The N-terminal stretch of this target offers a binder a mixed surface: a short β-strand with backbone groups available for hydrogen bonding, flanked by loops that carry aromatic, aliphatic and charged side chains. A partner has to cover the greasy parts without stranding polar groups away from water. The protein is an acetyltransferase-like isoleucine patch superfamily enzyme from Micrococcales, possibly just one domain of it.

Target sequence: MTVGQFCSFAYGTRIVLGGEHQADFVSTYRFPSYPPFKEASGELAHRPTVTGGDVTIGNDVWIGHGSLILSGVSLGDGVIVGAGSVVRQNAPPYAVVVGNPARVSGFRFAPEQIEALLRIKWWDWSEDRLVAAMPQLVSDDIQGFIDAHDREG

Starting minibinder, 89 residues: SVAKKIEDQIPHSLNNQSNLDLTEKDKKEFDKELRKLVKKRHKEQGLPLLVVALDTANELIEKRGWKDELDPDFPFHIRLKPEDNAELN

Co-folded model of the target and the binder:
């Protein structure tokens, strides 16, 4: 599992990294894990748990109240997960994802602004630079921030 | 350590909740219990520290009856550096 900088996890957020059952077996019940079947299992007790892989969370990600993030999911930088969402699919940078299953409902900014923010990578700045930029970081002037800090313009 | 960063940041986020009027005793007891349980459960479960810490914090807040006083959108603010991920798992 990896987590970027400046993430926010609302109360009730859960991240699932394993414990999936094998849907292609005759039974999904984990007989070898429990008595009386555990004692009779032998080699069957060595079956691995199923997982979709690691979870990767980018920078400046906000996960809303009561959301569930499933194994193998990657959340791009600046993603918002709406409250009560079940995230089974990757989210591209700055997407807003909502629902069960979670779907992209929109993006925080225009495509050109997203590209600029991903070049700027303000989350990698020094603490002194972040303190100096804080009035812009906590503002709604996205284009003014980009114009001041994107080397192309 | 990464464990200390996460275990400090969760109680700090809760203490900044404007709608929750916690005594200093409540804050200290929550912090102590959280640190104890996260260390134990991380060792026992083999799950990443953040997962264990979030699950434990959610459980403790619910058991203490604080969830009804929280802003439902109030987040735990987690700040980790890229190098901290080596210790997260």
């Amino acid at each position: 599992m990896t987590v970027g900088q400046f993430c926010s996890f609302a109360y009730g957020t859960r991240i699932v990294l394993g414990g999936e059952h094998q849907a292609d077996f005759v039974s999904t019940y984990r007989f070898p894990s429990y008595p009386p079947f555990k004692e009779a299992s032998g080699e069957l007790a060595h079956r691995p748990t199923v997982t979709g892989g690691d979870v990767t969370i980018g920078n400046d990600v906000w996960i809303g109240h009561g959301s569930l993030i499933l194994s193998g999911v990657s959340l791009g930088d600046g993603v918002i997960v709406g409250a009560g969402s079940v995230v089974r699919q990757n989210a591209p940078p700055y997407a807003v994802v909502v629902g069960n299953p979670a779907r992209v409902s929109g993006f925080r900014f225009a495509p050109e602004q997203i590209e600029a923010l991903l070049r700027i990578k303000w989350w990698d700045w020094s603490e002194d630079r972040l303190v100096a930029a804080m009035p812009q970081l906590v503002s709604d002037d996205i284009q003014g921030f980009i114009d001041a800090h994107d080397r192309e313009g | 350590s990464v464990a200390k960063k996460i275990e400090d940041q969760i109680p700090h986020s809760l203490n900044n909740q404007s709608n929750l009027d916690l005594t200093e005793k409540d804050k200290k007891e929550f912090d102590k219990e959280l640190r104890k349980l996260v260390k134990k459960r991380h060792k026992e479960q083999g799950l990443p520290l953040l997962v264990v810490a979030l699950d434990t914090a959610n459980e403790l807040i619910e058991k203490r009856g604080w969830k009804d006083e929280l802003d439902p959108d109030f987040p735990f603010h987690i700040r980790l550096k890229p190098e901290d991920n080596a210790e997260l798992n």

All structures here are models, and every effect on binding is calculated from them rather than measured.

The starting binder lays helix 3 across target F9 and its neighbors, pairs its own strand with the target's, and reaches the target's N-terminus with helix 4. Each variant is built on, and compared with, the best design so far, called the working design. Substitutions are always in the binder, and target residues are labelled as such.

## Positions 36 and 77

What does K36→R / H77→N do, in helix 2 and the strand?

Prediction: The pair is favored by the calculation. N77 keeps the hydrogen bond that histidine makes to target S8, and a small neutral amide is a reasonable partner for a hydroxyl. Position 36 has no stable target contact as either residue. These contacts do not explain the gain or assign it to one substitution. Both enter the working design.

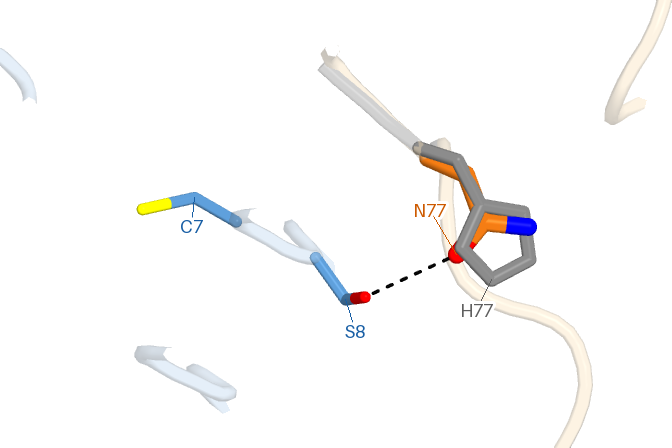
H77→N beside target C7 and S8, with the old side chain gray, the new one orange and target residues blue. Here and below, any dashes link polar atoms that lie close in one sampled model; some don't hold up in repeat predictions, and the text doesn't count them.

## Positions 54 and 70

How does the conservative pair L54→V / L70→I fare?

Prediction: It is expected to hurt badly. L54, in helix 3, rests against target F9, whereas the shorter valine only grazes target T13. Binder F76 also loses its packing against that ring. In the loop, I70 still meets target Y11. Lost reach at 54 is the likelier cause, though it is not tested alone.

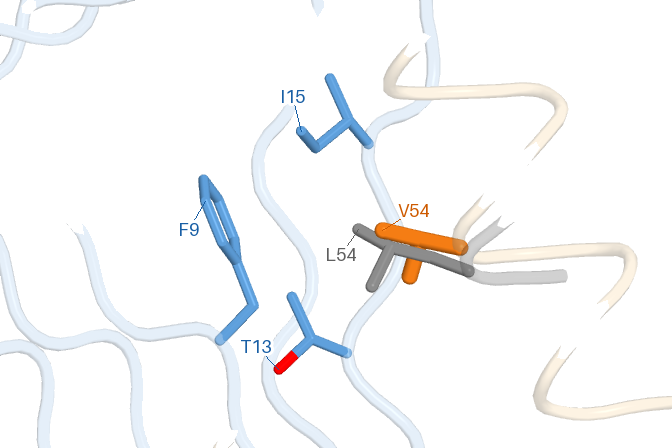
L54→V with target F9, T13 and I15.

## Positions 76, 79 and 82

What happens with F76→H / R79→G / P82→W?

Prediction: The calculation strongly disfavors it. No reliable bound arrangement emerges, so only the old contacts can guide us. F76 pairs with the backbone of target F9 and touches its side chain, R79 lies against target F6 and forms a salt bridge with target E127, and P82 meets target Q5. Glycine cannot supply that bridge, but any of the three substitutions could contribute.

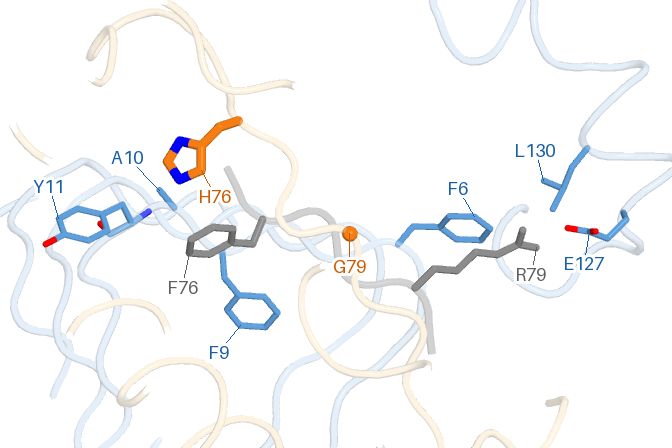
F76→H / R79→G overlaid on the earlier design's pose, near target F6, F9, Y11 and E127.

## Positions 76, 80 and 85

And F76→E / L80→F / N85→D?

Prediction: A large loss is expected, with the binder's placement left uncertain. L80 only brushes target G4 and Q5. N85, in helix 4, touches target T2 and hydrogen-bonds to the backbone of target V3. Aspartate lacks asparagine's side-chain donor, and glutamate at 76 would put a charge near target F9, so either is a plausible liability.

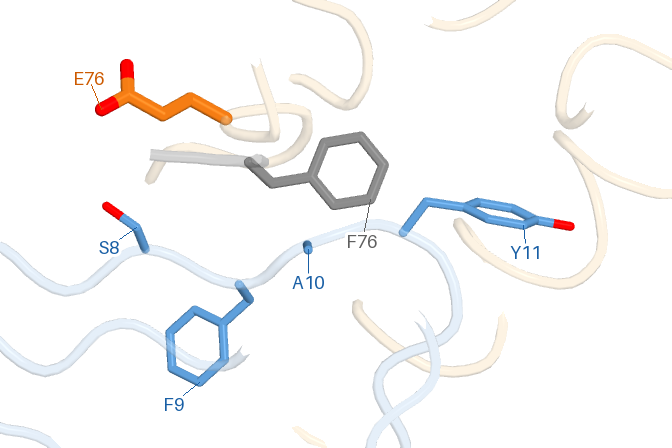
F76→E overlaid on the earlier design's pose, beside target S8, F9, A10 and Y11.

## Positions 17, 58 and 75

What comes of Q17→G / N58→A / P75→A?

Prediction: This set is expected to help. In helix 3, N58 touches target Y11 and G12 and hydrogen-bonds to the backbone of target G12 and T13. A58 instead makes a backbone hydrogen bond to target Y11 while still resting against it. A75 keeps proline's contacts with target S8 and A10, although both it and binder F76 stop packing against target F9. Position 17, in helix 1, has no lasting contact before or after.

Smaller side chains may let the backbones settle together, but the credit belongs to the set. All three are carried forward.

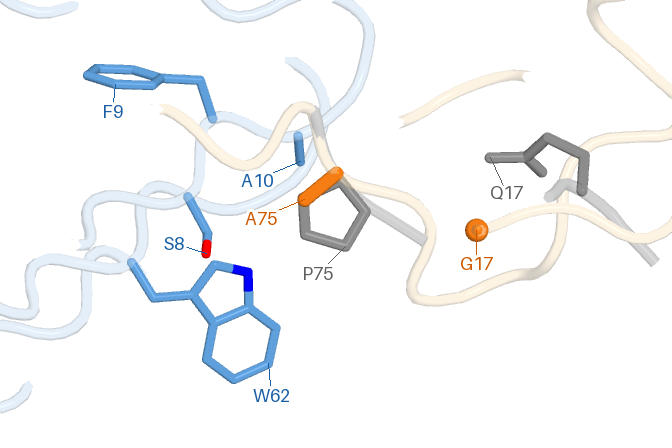
P75→A and Q17→G, with target S8, F9, A10 and W62.

## Positions 48 and 85

What is the effect of P48→I / N85→Y?

Prediction: The variant is heavily disfavored, and the model cannot settle on a complex. P48, just before helix 3, sits against target M1 and L17. Isoleucine stays hydrophobic but gives up proline's backbone constraint, while tyrosine replaces the compact amide that bonds to target V3. Either could unsettle the hold on the target's N-terminus.

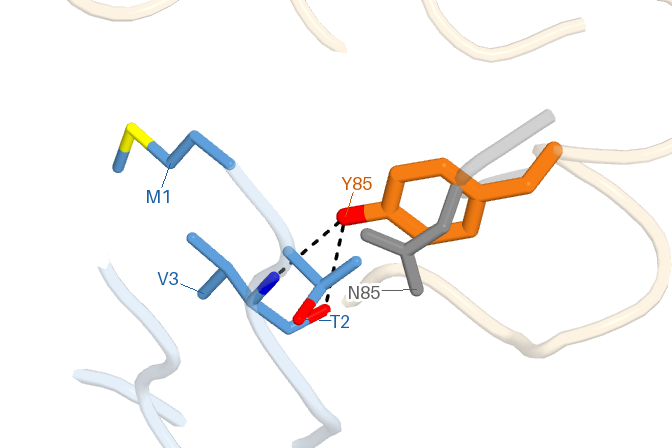
N85→Y next to target M1, T2 and V3.

## Position 78

What does I78→M do on its own?

Prediction: The calculation is essentially indifferent. Methionine preserves the backbone pairing with target C7 and the contact with target F9. It adds a backbone hydrogen bond to target F6, and binder F76 regains its packing against target F9. The position seems to accept either hydrophobic chain, and extra contacts need not mean a better design. I78 stays.

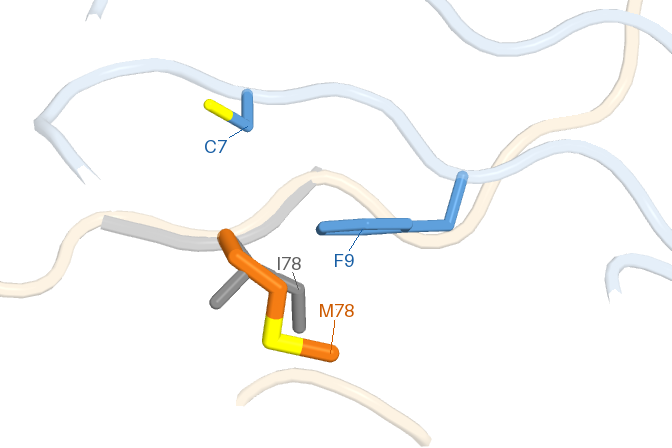
I78→M beside target C7 and F9.

## Positions 7, 12 and 49

How about E7→I / H12→F / L49→Q?

Prediction: Little change is expected. Binder positions 7 and 12 lie in helix 1 and position 49 in helix 3. None engages the target consistently before or after, which fits the neutral result. The set is not kept.

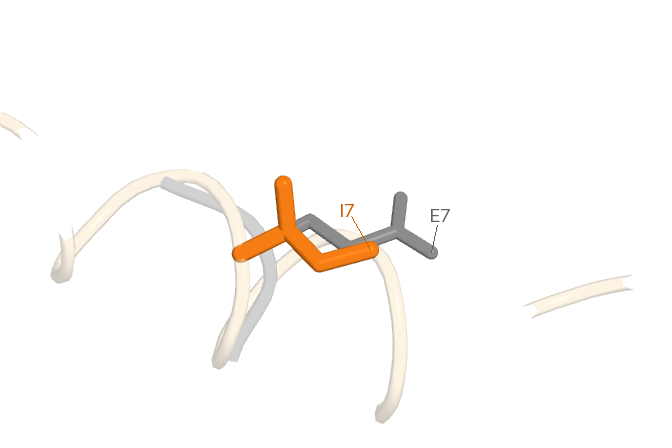
E7→I, with no target residue near enough to draw.

## Positions 61 and 67

Where does I61→N / K67→W lead?

Prediction: It is expected to hurt greatly, and no dependable pose is found. I61 in helix 3 and K67 in the following loop both lean on target Y11. Asparagine offers that ring less nonpolar surface, and a rigid indole may not fit where lysine's flexible chain does.

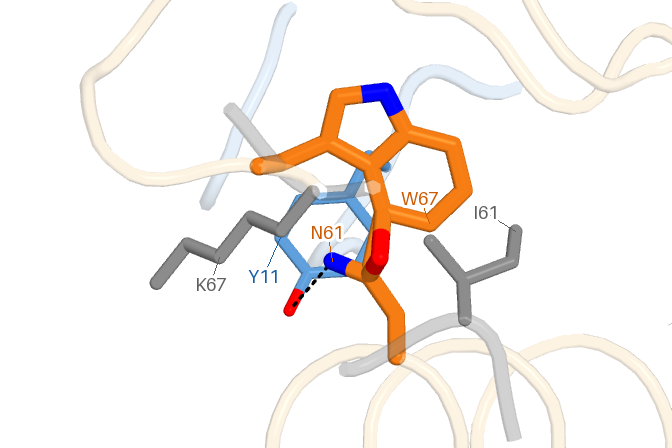
I61→N / K67→W around target Y11.

## Positions 70 and 85

What follows from L70→A / N85→W?

Prediction: The calculation comes down hard against it, without a credible docked structure. Alanine removes most of the side chain that L70 sets against target Y11. Tryptophan puts a large ring where N85 bonds to the backbone of target V3. With separate patches altered, the blame cannot be divided.

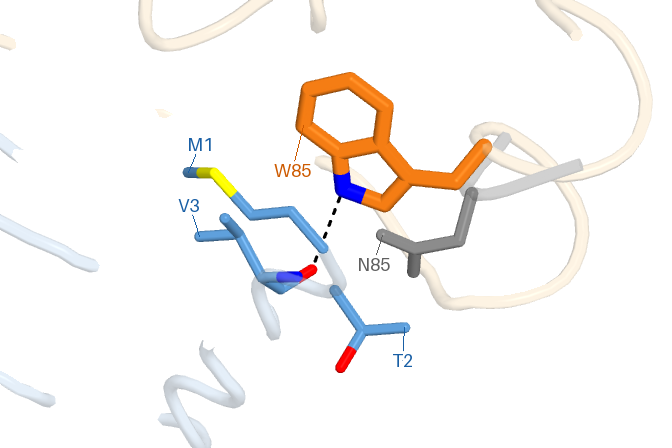
N85→W near target M1, T2 and V3.

## Positions 76, 78 and 79

How does F76→N / I78→M / R79→L compare?

Prediction: It is strongly disfavored, and the binding geometry is unresolved. Since I78→M is neutral alone, suspicion falls on the others. Leucine cannot replace the salt bridge from R79 to target E127. F76 now contacts the target through its backbone, but its ring may help hold the binder's strand in place.

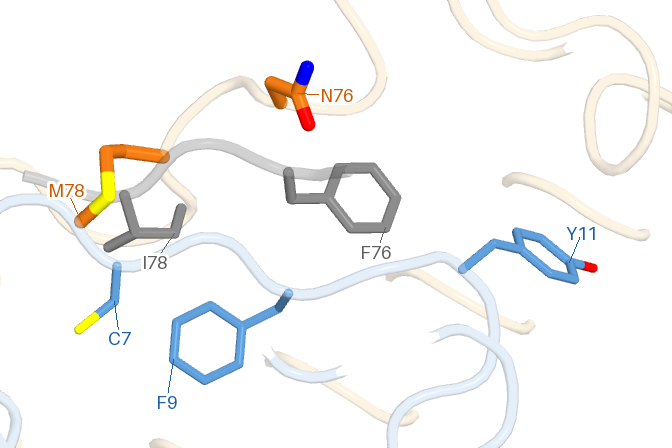
F76→N / I78→M overlaid on the earlier design's pose, with target C7, F9 and Y11.

## Positions 48, 51 and 82

What about P48→F / V51→G / P82→Y?

Prediction: Expected binding falls sharply, and the model finds no convincing placement. Glycine removes the side chain with which V51 covers target M1 and I15, and it tends to destabilize helices. The prolines, beside target M1 and L17 and target Q5 respectively, give way to bulky aromatics. Both packing and local shape may suffer.

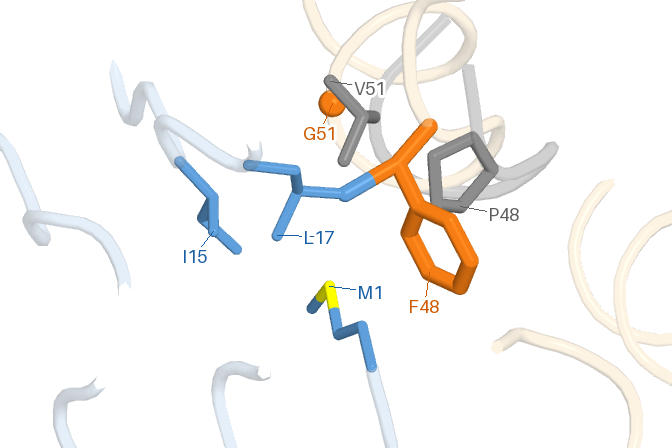
P48→F / V51→G with target M1, I15 and L17.

## Positions 74 and 79

What does F74→V / R79→F do?

Prediction: This pair is expected to do substantial harm, leaving the pose in doubt. F74, in the loop before the strand, only skims target A10 and Y11. Phenylalanine at 79 could in principle sit against target F6, but offers target E127 no charge. Glycine, leucine and phenylalanine at 79 all accompany large losses, which suggests the salt bridge matters, though each comes with other substitutions.

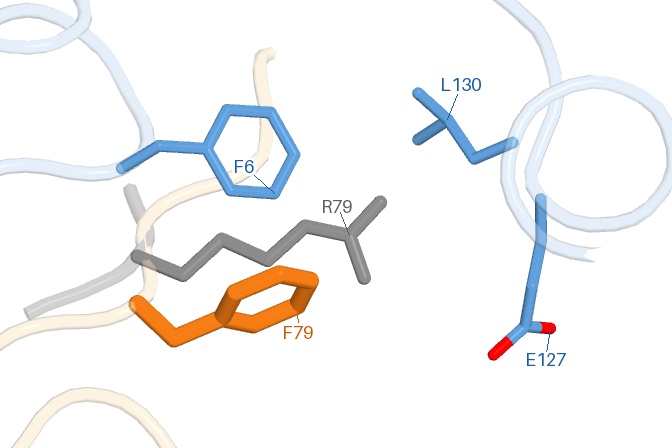
R79→F near target F6, E127 and L130.

## Position 75

What happens with A75→N alone?

Prediction: It is strongly disfavored by the calculation. Asparagine keeps alanine's contacts with target S8 and A10, touches target F9, and adds hydrogen bonds to target W62 and the backbone of target A10. That richer set of contacts does not account for the loss. Perhaps burying the amide costs more than its bonds repay in a spot that accepts nonpolar alanine or proline.

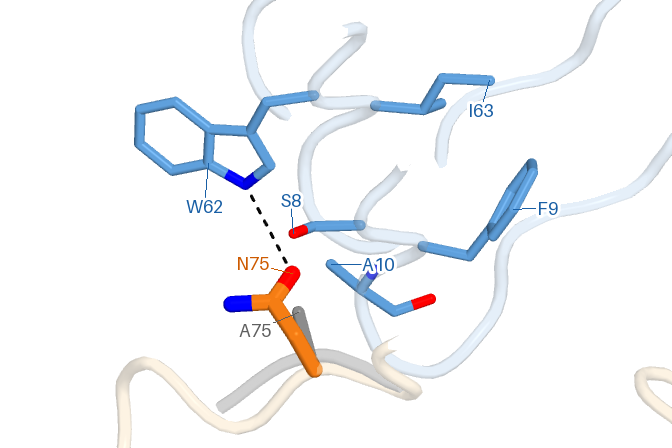
A75→N among target S8, F9, A10, W62 and I63.

## Positions 62 and 75

How does E62→K / A75→V fare?

Prediction: It is expected to hurt considerably, and no trustworthy complex results. Branched valine might crowd the place where A75 meets target S8 and A10. However, E62 in helix 3, which just grazes target Y11, reverses its charge at the same time, so valine cannot be singled out.

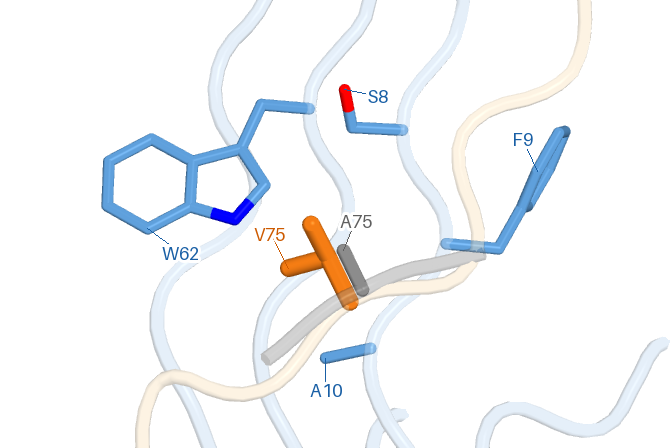
A75→V beside target S8, F9, A10 and W62.

## Positions 48 and 67

What is the result of P48→I / K67→R?

Prediction: The calculation disfavors it by a wide margin and cannot place the binder with confidence. Arginine retains the charge of K67 but brings a broader tip to target Y11. P48, against target M1 and L17, has been replaced only in variants that fare much worse, hinting that its compact, rigid ring is useful. No variant isolates it.

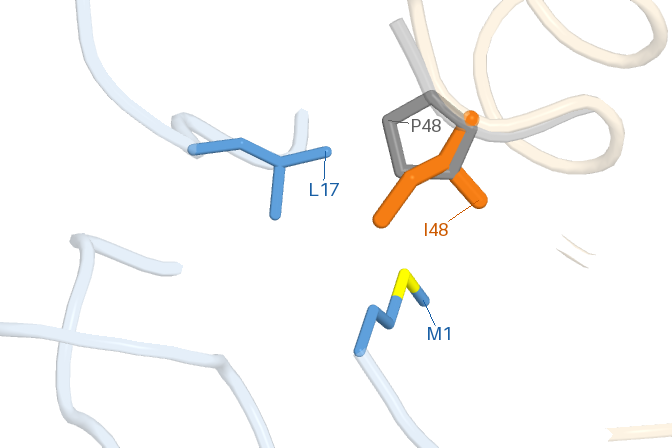
P48→I next to target M1 and L17.

## Position 29

What does E29→S do in helix 2?

Prediction: The substitution is favored. Neither glutamate nor serine makes a persistent contact with the target, so the contacts offer no explanation. Removing a negative charge might act indirectly, through the binder's fold or overall electrostatics. S29 joins the working design.

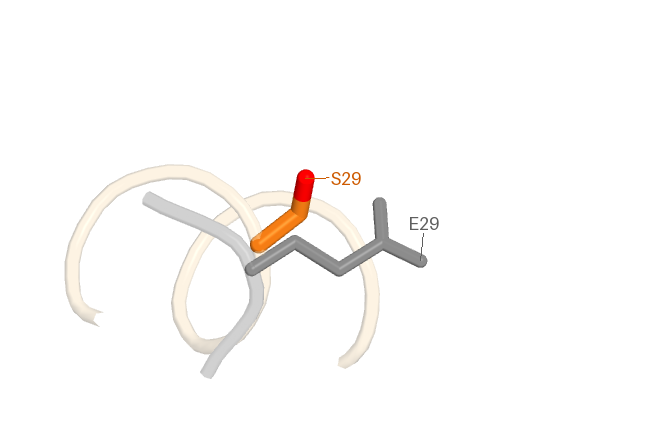
E29→S, with no target residue close enough to be shown.

## Positions 62 and 73

And what of E62→K / D73→G?

Prediction: A large drop in binding is expected. K62 brushes target Y11 just as glutamate does, and loop position 73 has no regular target contact either way. The cause may lie within the binder, in a reversed charge or a looser loop. E62→K appears in both this variant and the one with A75→V, a further reason not to blame valine alone there.

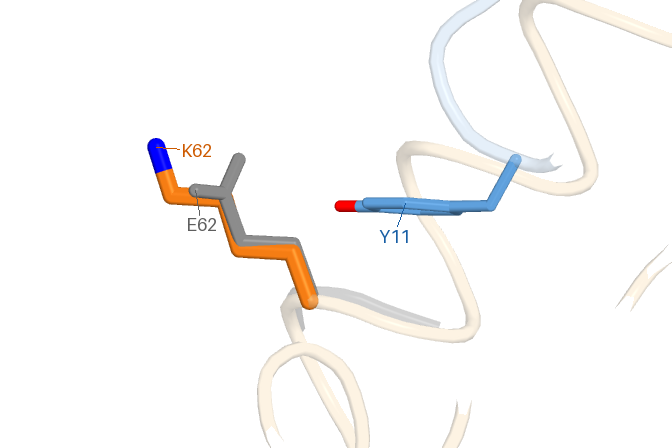
E62→K beside target Y11.

## The resulting design

The best design combines Q17→G / E29→S / K36→R / N58→A / P75→A / H77→N. The calculation favors it by a large margin over the start and models its interface with confidence.

Final sequence: SVAKKIEDQIPHSLNNGSNLDLTEKDKKSFDKELRRLVKKRHKEQGLPLLVVALDTAAELIEKRGWKDELDPDFAFNIRLKPEDNAELN

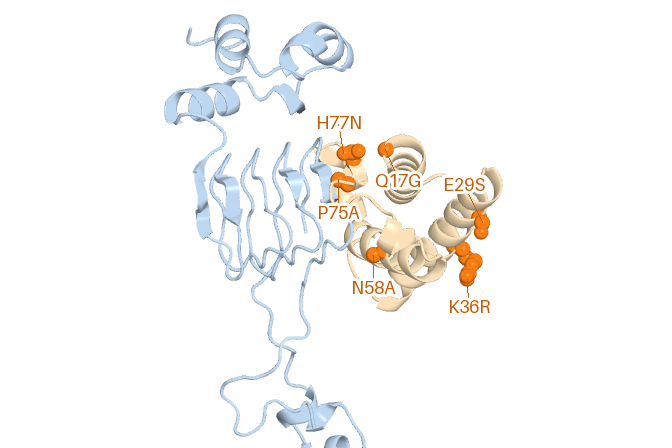
The final complex, with the target pale blue, the binder pale orange and side chains that differ from the start as orange spheres.

## What this target wants

The predictions favor a binder that pairs with the target's backbone and covers the hydrophobic side chains around it. Binder F74, F76 and I78 make backbone hydrogen bonds with target Y11, F9 and C7, respectively. Target F9 is covered by L50, L54 and I78, with leucine's reach apparently useful at 54 and methionine an acceptable alternative at 78. Target Y11 is surrounded by the aliphatic surfaces of binder A58, I61, K67 and L70, while P48 and V51 cover target M1.

The favored polar contacts are specific: binder D55 to target R14, R79 to target E127, N77 to target S8, and N85 to the backbone of target V3. Position 75 appears to suit a small nonpolar residue, and asparagine there is the one large predicted loss traced to a single substitution.

From combined substitutions, and so less certainly, the calculations advise against trimming the hydrophobic side chains at 51, 54, 61 and 70, making 76 polar, removing the charge at 79 or reversing it at 62, replacing the prolines at 48 and 82, and putting an aromatic or acidic residue at 85. Positions away from the interface also deserve attention, as the predicted gain from E29→S shows.